# Interface substitutions in a nanobody designed against a Bacillota metallopeptidase family protein

The target is a metallopeptidase family protein from Bacillota, possibly a single domain of it.

Target sequence: MGNLNEKYTIDDVHDMLEEIADTIPDVLFEDLQGGIVLIESAKMHPKSINNNLYINGEYVRNNMYNLIRIYYGSIIKTKGHLPRQQFKDKLEEVLIHEFRHHIEFKCNDFSLIKEDKEYIKKYLERYGK

Starting nanobody, numbered sequentially along the chain: QVQLVESGGGLVQAGGTLKLSCAASGSIRSFNMMAWYRQAPGKQRELVASITSDGITNYADSVKGRFTISKDNAENTLYLRMNSLKPEDTAVYYCKALRSSRRLTVEYWGQGTQVTVSS

Here is the predicted structure of the unmutated complex.
């Protein structure tokens, strides 16, 4: 039966992430060649003691092929009980957290000009403050 | 929600033939790519073959000339025809499908089907 018992299917999460991604400035997607990959399975943190520490997202650097992974299985297990808007807010938090890693990499790589760095910092502060 | 269900695995003697099927619960026309992966005990899951929506295929070197990937859009099914099977082809075979939008890709996986090749 797959995920028929889940409040939000992977297709529901896909639609929510598309809506969220549409709000993200194009400049934040620069050098993110693999984009955002939504993965059906869960991912357990290596330091999980009782199978209770999930990884919801990760930023992957692969020799100039960078991407963000979002684990549907992990997010459903940890946040799947929430009402729709609260669940979508948590999805956005996960995605923006991974974008922060991408931006940190770009700044250290000196690939951004100063004006772009200031703009990106202002945008991210909306989610960190 | 898309579900992928593999079938057609089993026990076969070396040199034999099997045809794996992966039935999708929805239209496979929406997928940018579908693929077969396999995982032998104690090994990493590896790509066996892939096919794009426009029919471009790719094969692992270990299976070129022996395996053929194909799909049937009307039946919403992905296939893997495996000829000249060797004991080293023994693994669980998994179906994978990718649906991509402008900035987002969704990965779907099947549960796997066991293929065992005896000498």
């Amino acid at each position: 039966m797959g995920n028929l018992n889940e409040k939000y299917t992977i297709d529901d999460v896909h639609d929510m992430l598309e809506e969220i991604a549409d709000t993200i400035p194009d400049v934040l997607f620069e050098d993110l060649q693999g984009g955002i990959v939504l993965i059906e399975s869960a991912k357990m943190h290596p330091k999980s003691i009782n199978n209770n520490l999930y990884i919801n997202g990760e930023y992957v650097r692969n020799n100039m092929y960078n991407l963000i992974r979002i684990y549907y299985g992990s997010i459903i297990k940890t946040k799947g009980h929430l009402p729709r808007q609260q669940f979508k807010d948590k999805l956005e938090e996960v995605l923006i957290h991974e974008f922060r890693h991408h931006i940190e990499f770009k700044c250290n790589d000196f690939s951004l000009i100063k004006e772009d760095k200031e703009y990106i910092k202002k945008y991210l502060e909306r989610y960190g403050k | 929600q898309v579900q992928l269900v593999e079938s057609g695995g089993g026990l076969v003697q070396a040199g034999g033939t099997l045809k794996l099927s992966c039935a999708a619960s929805g239209s496979i026309r929406s997928f940018n790519m579908m693929a077969w992966y396999r995982q032998a005990p104690g090994k990493q899951r590896e790509l066996v073959a892939s096919i794009t929506s426009d029919g471009i295929t790719n094969y692992a070197d270990s299976v070129k000339g022996r395996f053929t990937i194909s799909k049937d859009n009307a039946e919403n099914t992905l296939y893997l025809r495996m000829n000249s099977l060797k004991p080293e082809d023994t693994a669980v075979y998994y179906c994978k499908a990718l649906r991509s939008s402008r900035r987002l890709t969704v990965e779907y996986w099947g549960q796997g089907t066991q293929v065992t090749v005896s000498s």

All structures and outcomes here come from prediction, not from measurement.

## 1. S101N/E107K

Both substitutions lie in the binder's CDR3. S101 hydrogen-bonds to target E18, while E107 rests on target V37 and I39 and pairs its backbone with that of L38. The variant scores far below the starting sequence, which remains the working design. No reliable complex is predicted, and neither substitution can be blamed alone.

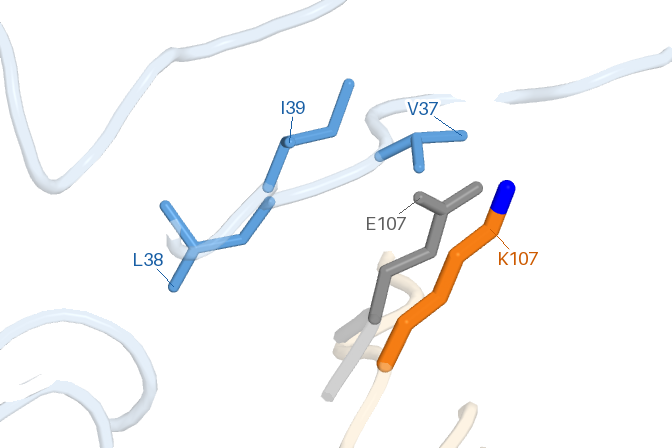
E107K beside target V37, L38 and I39, with the old side chain gray, the new one orange and target residues blue. Dashes in these pictures mark polar contacts in a single prediction; the discussion ignores those that don't recur across predictions.

## 2. E107P

Proline replaces binder E107, whose backbone hydrogen-bonds to L38 in a target strand. The predicted effect is negative. The binder's placement becomes uncertain, perhaps because proline lacks an amide hydrogen and pairs poorly with a strand.

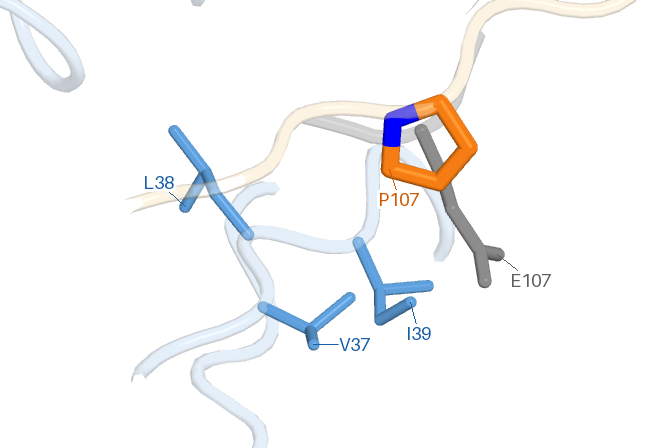
E107P with target V37, L38 and I39.

## 3. S30R

Binder S30, in CDR1, has no persistent contact with the target. Arginine leaves the ranking about the same and is not kept. R30 only grazes target D11, and new contacts between binder R99 and target H14 bring no evident benefit.

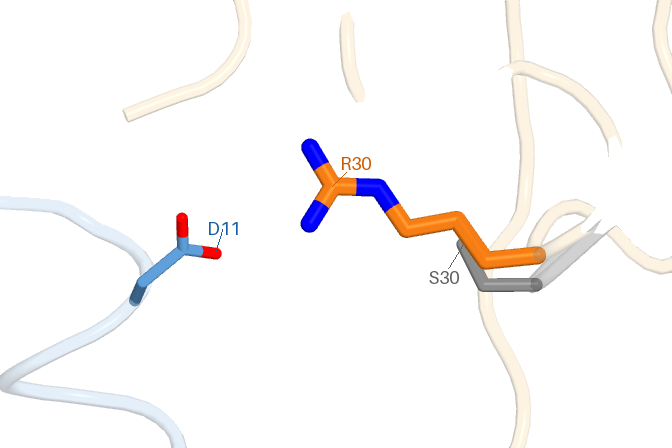
S30R with target D11.

## 4. R99K

Binder R99, in CDR3, forms a salt bridge with target D11. The lysine variant scores about level with the working design and is set aside. K99 holds no stable contact, but binder S101 gains a bond to target H14, and binder R102 reaches E18 and D22, possibly offsetting the loss.

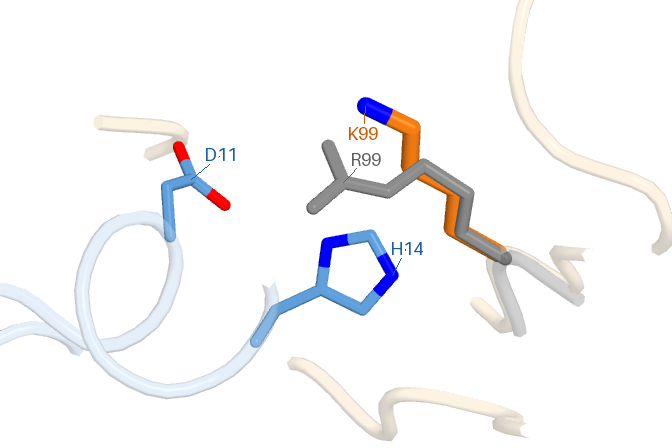
R99K with target D11 and H14.

## 5. S101T/T105G

Binder S101 bonds to target E18, while T105, also in CDR3, lies against target V37 and pairs with the backbone of I36 and L38. Together the substitutions are expected to hurt. No dependable pose emerges. Glycine may loosen the paired strand, although its effect cannot be separated from that of S101T.

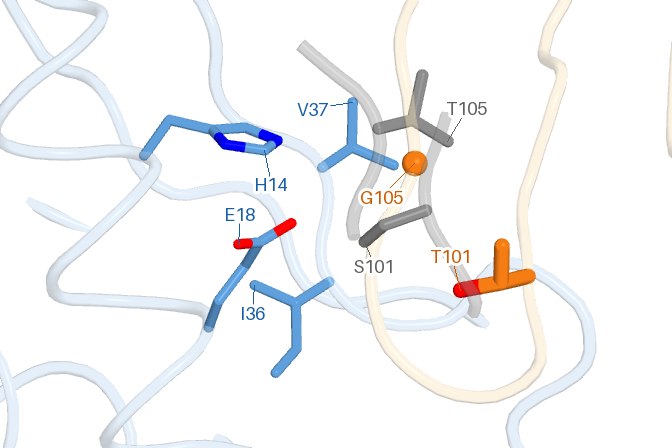
S101T/T105G with target H14, E18, I36 and V37.

## 6. R103A

In CDR3, binder R103 forms a salt bridge with target D26, leans on F29 and shares a backbone hydrogen bond with I36. With alanine, the design ranks far lower. The complex cannot be modelled with confidence, which suggests that arginine's charge and long side chain help anchor the loop.

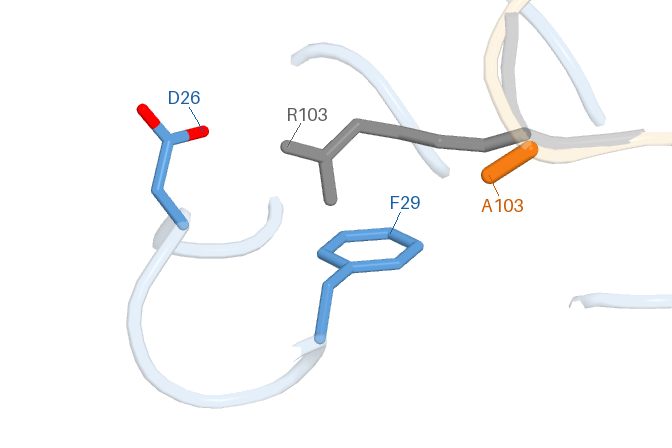
R103A with target D26 and F29.

## 7. R103V/E107Y

This variant replaces binder R103, which meets target D26, F29 and I36, and binder E107, which runs along target V37 to I39. The predicted effect is strongly negative. No clear pose is found. Losing the arginine could suffice, given variant 6, so the effect of the tyrosine is unknown.

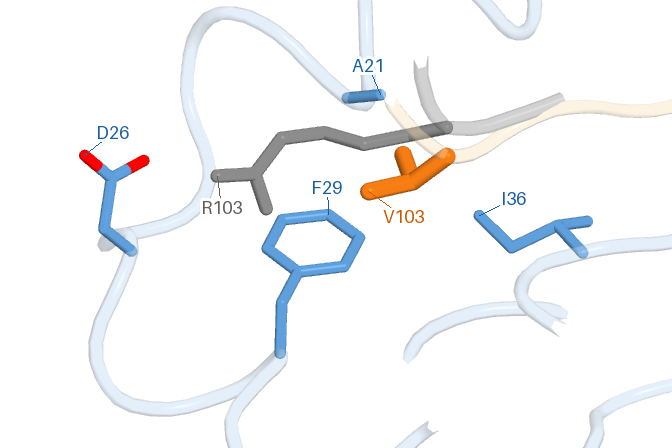
R103V with target A21, D26, F29 and I36.

## 8. T105I/V106A

Binder T105 pairs with the target strand beside V37, and its neighbor V106 nestles against target I10, H14 and L38. The variant falls far below the working design in score. Its placement is unreliable. Alanine may be too small to fill the space at 106, but this pair alone cannot assign the loss.

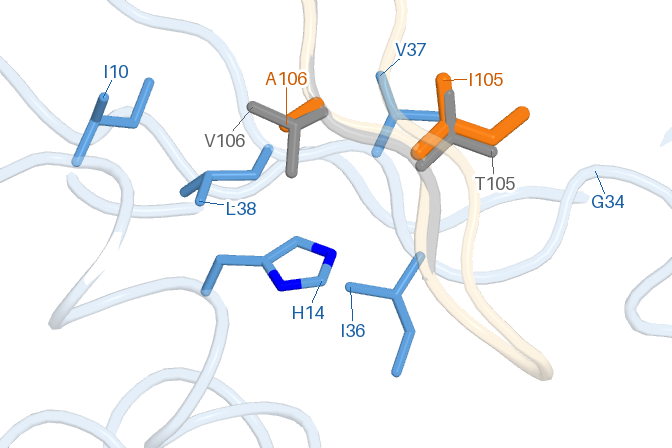
T105I/V106A with target I10, H14, I36, V37 and L38.

## 9. T105I

Here only binder T105 changes, at its contact with target I36, V37 and L38. The ranking is essentially unchanged, and the starting sequence remains the working design. I105 preserves both the backbone bonds and the V37 contact, as might be expected of another β-branched residue. This tolerance points to V106A as the likely cause of the loss in variant 8.

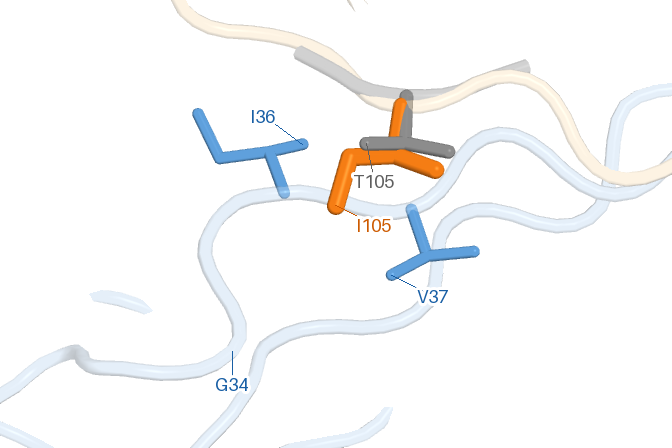
T105I with target G34, I36 and V37.

## 10. L104T

Binder L104, in CDR3, sits against target H14, L17 and I36. Threonine is expected to help, and L104T enters the working design. T104 still touches L17 and I36, and adds hydrogen bonds to H14 and E18. Binder S101 also gains a bond to target H14, and binder R102 a salt bridge to D22. A small side chain bearing both a methyl and a hydroxyl probably suits this partly polar helix face better than leucine does.

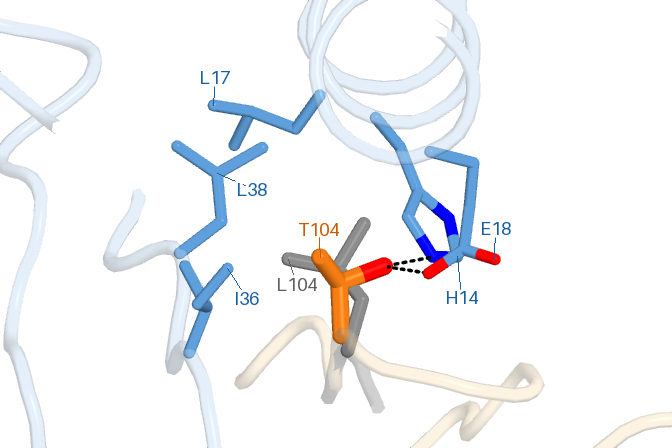
L104T with target H14, L17, E18, I36 and L38.

## 11. V106T

Binder V106 fills the space among target I10, H14 and L38. The threonine variant scores above the working design and replaces it. T106 retains that packing and hydrogen-bonds to H14, while binder T104 gives up its own H14 bond and binder R99 gains a salt bridge to target D15. The likely advantage is that threonine keeps valine's shape while offering the histidine a polar partner.

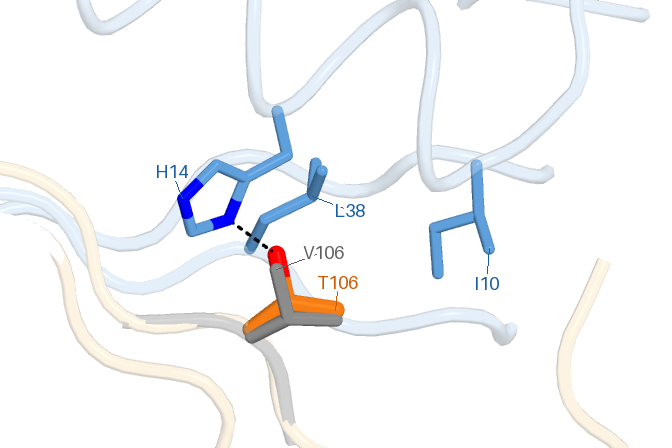
V106T with target I10, H14 and L38.

## 12. S101N/T106S

Binder S101 and T106 now both hydrogen-bond to target H14, with S101 also touching E18 and T106 touching I10 and L38. The double substitution ranks lower. N101 reproduces the serine's contacts, whereas S106 keeps H14 and L38 but loses I10. The missing methyl group is a plausible cause, though neither substitution is tested alone.

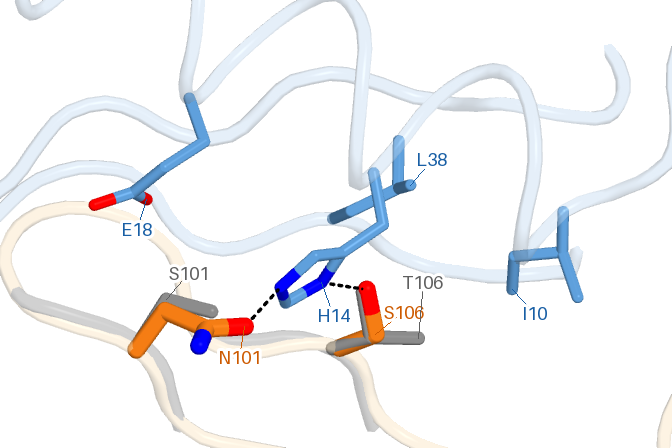
S101N/T106S with target I10, H14, E18 and L38.

## 13. R103I

In the working design, binder R103 bridges to target D26, lies over A21 and F29, and makes backbone bonds to E18 and I36. Isoleucine is expected to hurt greatly. I103 settles instead against target H14, L17, E18 and I36, and neither it nor binder R102 reaches D26. The loop appears to shift once the charged anchor is gone.

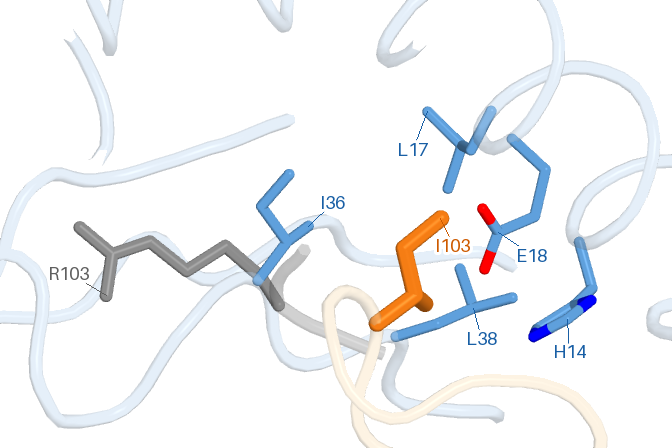
R103I with target H14, L17, E18, I36 and L38, the old binder superimposed on the new pose.

## 14. R103H/T106V

Histidine replaces binder R103, a partner of target D26, and binder T106, which bonds to target H14, reverts to valine. The variant ranks far lower. H103 keeps A21, F29 and the backbone bonds and adds a hydrogen bond to D22, but lacks the D26 salt bridge. V106 packs as before without bonding to H14. Both losses probably contribute, in line with variants 11 and 13.

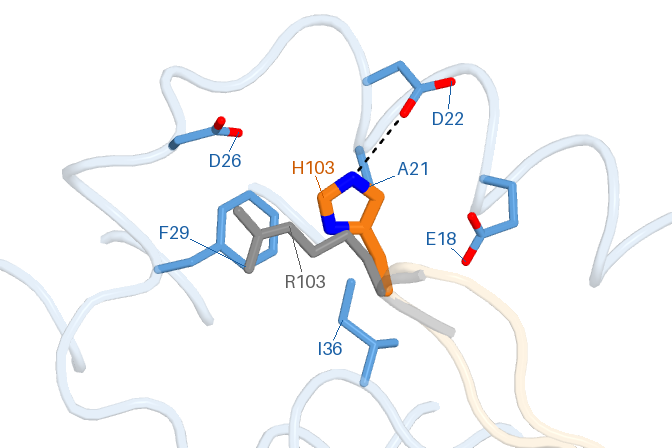
R103H with target E18, A21, D22, D26, F29 and I36.

## 15. R99F

Binder R99 now forms salt bridges with target D11 and D15 and rests on H14. The predicted effect of phenylalanine is neutral, and the working design keeps R99. F99 retains only the H14 contact, while binder R29 takes over the bridges to both aspartates. This acidic patch may accept an arginine from more than one position.

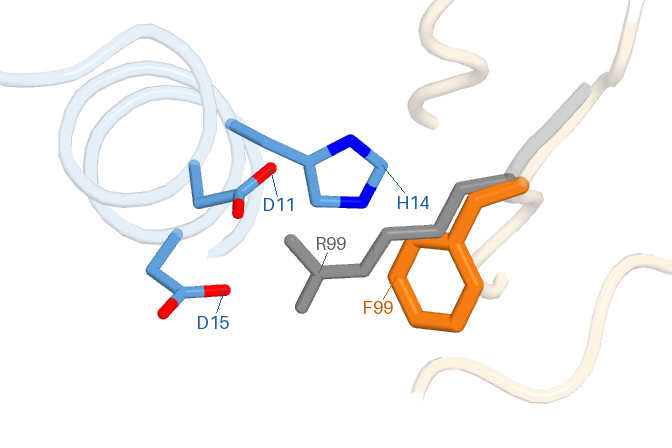
R99F with target D11, H14 and D15.

## 16. S30R/E107P

Binder S30 makes no lasting target contact, while E107 lies on target V37 and I39 and pairs with the L38 backbone. The variant scores above the working design, and both substitutions are carried forward. R30 packs against target D11 and forms a salt bridge with it, whereas P107 only brushes the strand.

The new bridge may account for the gain, but neither substitution is isolated in this background. In the starting sequence S30R is neutral and E107P unfavorable, so their effect seems to depend on each other or on the threonines at 104 and 106.

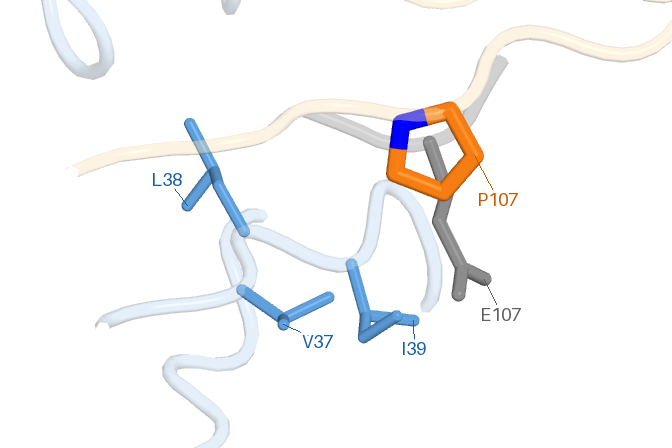
E107P with target V37, L38 and I39.

## 17. R99N/T104I

Binder R99 engages target D11, H14 and D15, while T104 touches target H14 and L17 and hydrogen-bonds to E18. The predicted effect is negative, and the working design stands. N99 keeps only H14. I104 packs more widely and retains its backbone bond to E18, but loses the side-chain bond. Because other replacements of R99 are tolerated, the lost hydroxyl is the likelier cause, although the lost salt bridges may also matter.

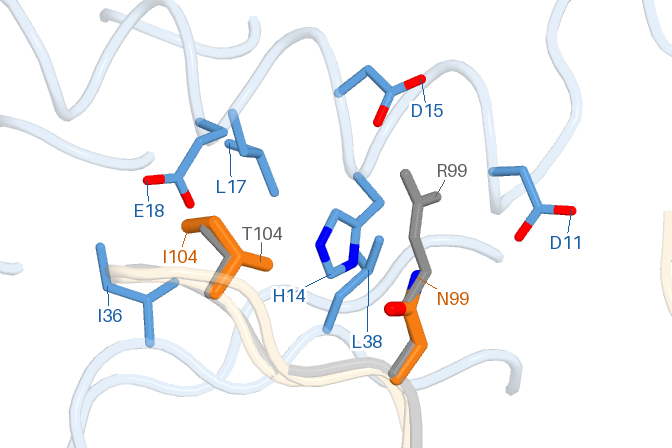
R99N/T104I with target D11, H14, D15, L17, E18 and I36.

## The final design and what the target favors

The best design is S30R/L104T/V106T/E107P, which ranks far higher than the starting nanobody and has a confidently predicted interface.

Final sequence: QVQLVESGGGLVQAGGTLKLSCAASGSIRRFNMMAWYRQAPGKQRELVASITSDGITNYADSVKGRFTISKDNAENTLYLRMNSLKPEDTAVYYCKALRSSRRTTTPYWGQGTQVTVSS

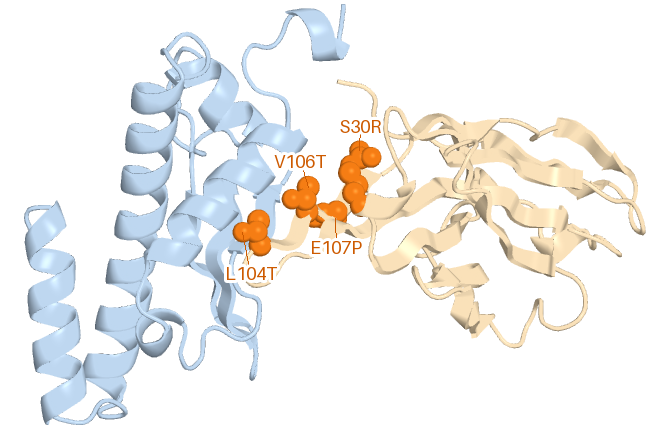
The whole final complex, with the target pale blue, the binder pale orange and side chains that differ from the start as orange spheres.

The predictions favor a CDR3 that pairs its backbone with target I36 and L38 while presenting small, partly polar side chains to the helix carrying H14 and E18. Arginine is strongly preferred at binder position 103, where it spans target A21 and F29 and reaches D26. Threonine is favored at 104 and 106, apparently because it combines packing with hydrogen bonds to target E18 and H14, respectively. Position 105 acts mainly through its backbone and accepts threonine or isoleucine.

Around this core, binder S101 meets target H14 and E18, R102 meets E18 and D26, and Y108 meets I10 and D11. Binder arginines at 30 and 99 complement the acidic patch of target D11 and D15, although R99 can give way to lysine or phenylalanine in the backgrounds tested.

The predictions argue against replacing R103 and against a purely hydrophobic residue at 104. On the weaker evidence of paired substitutions, they also disfavor glycine at 105 and a smaller side chain at 106. Proline at 107 is favored only in the company of R30, T104 and T106, and should not be assumed to help alone.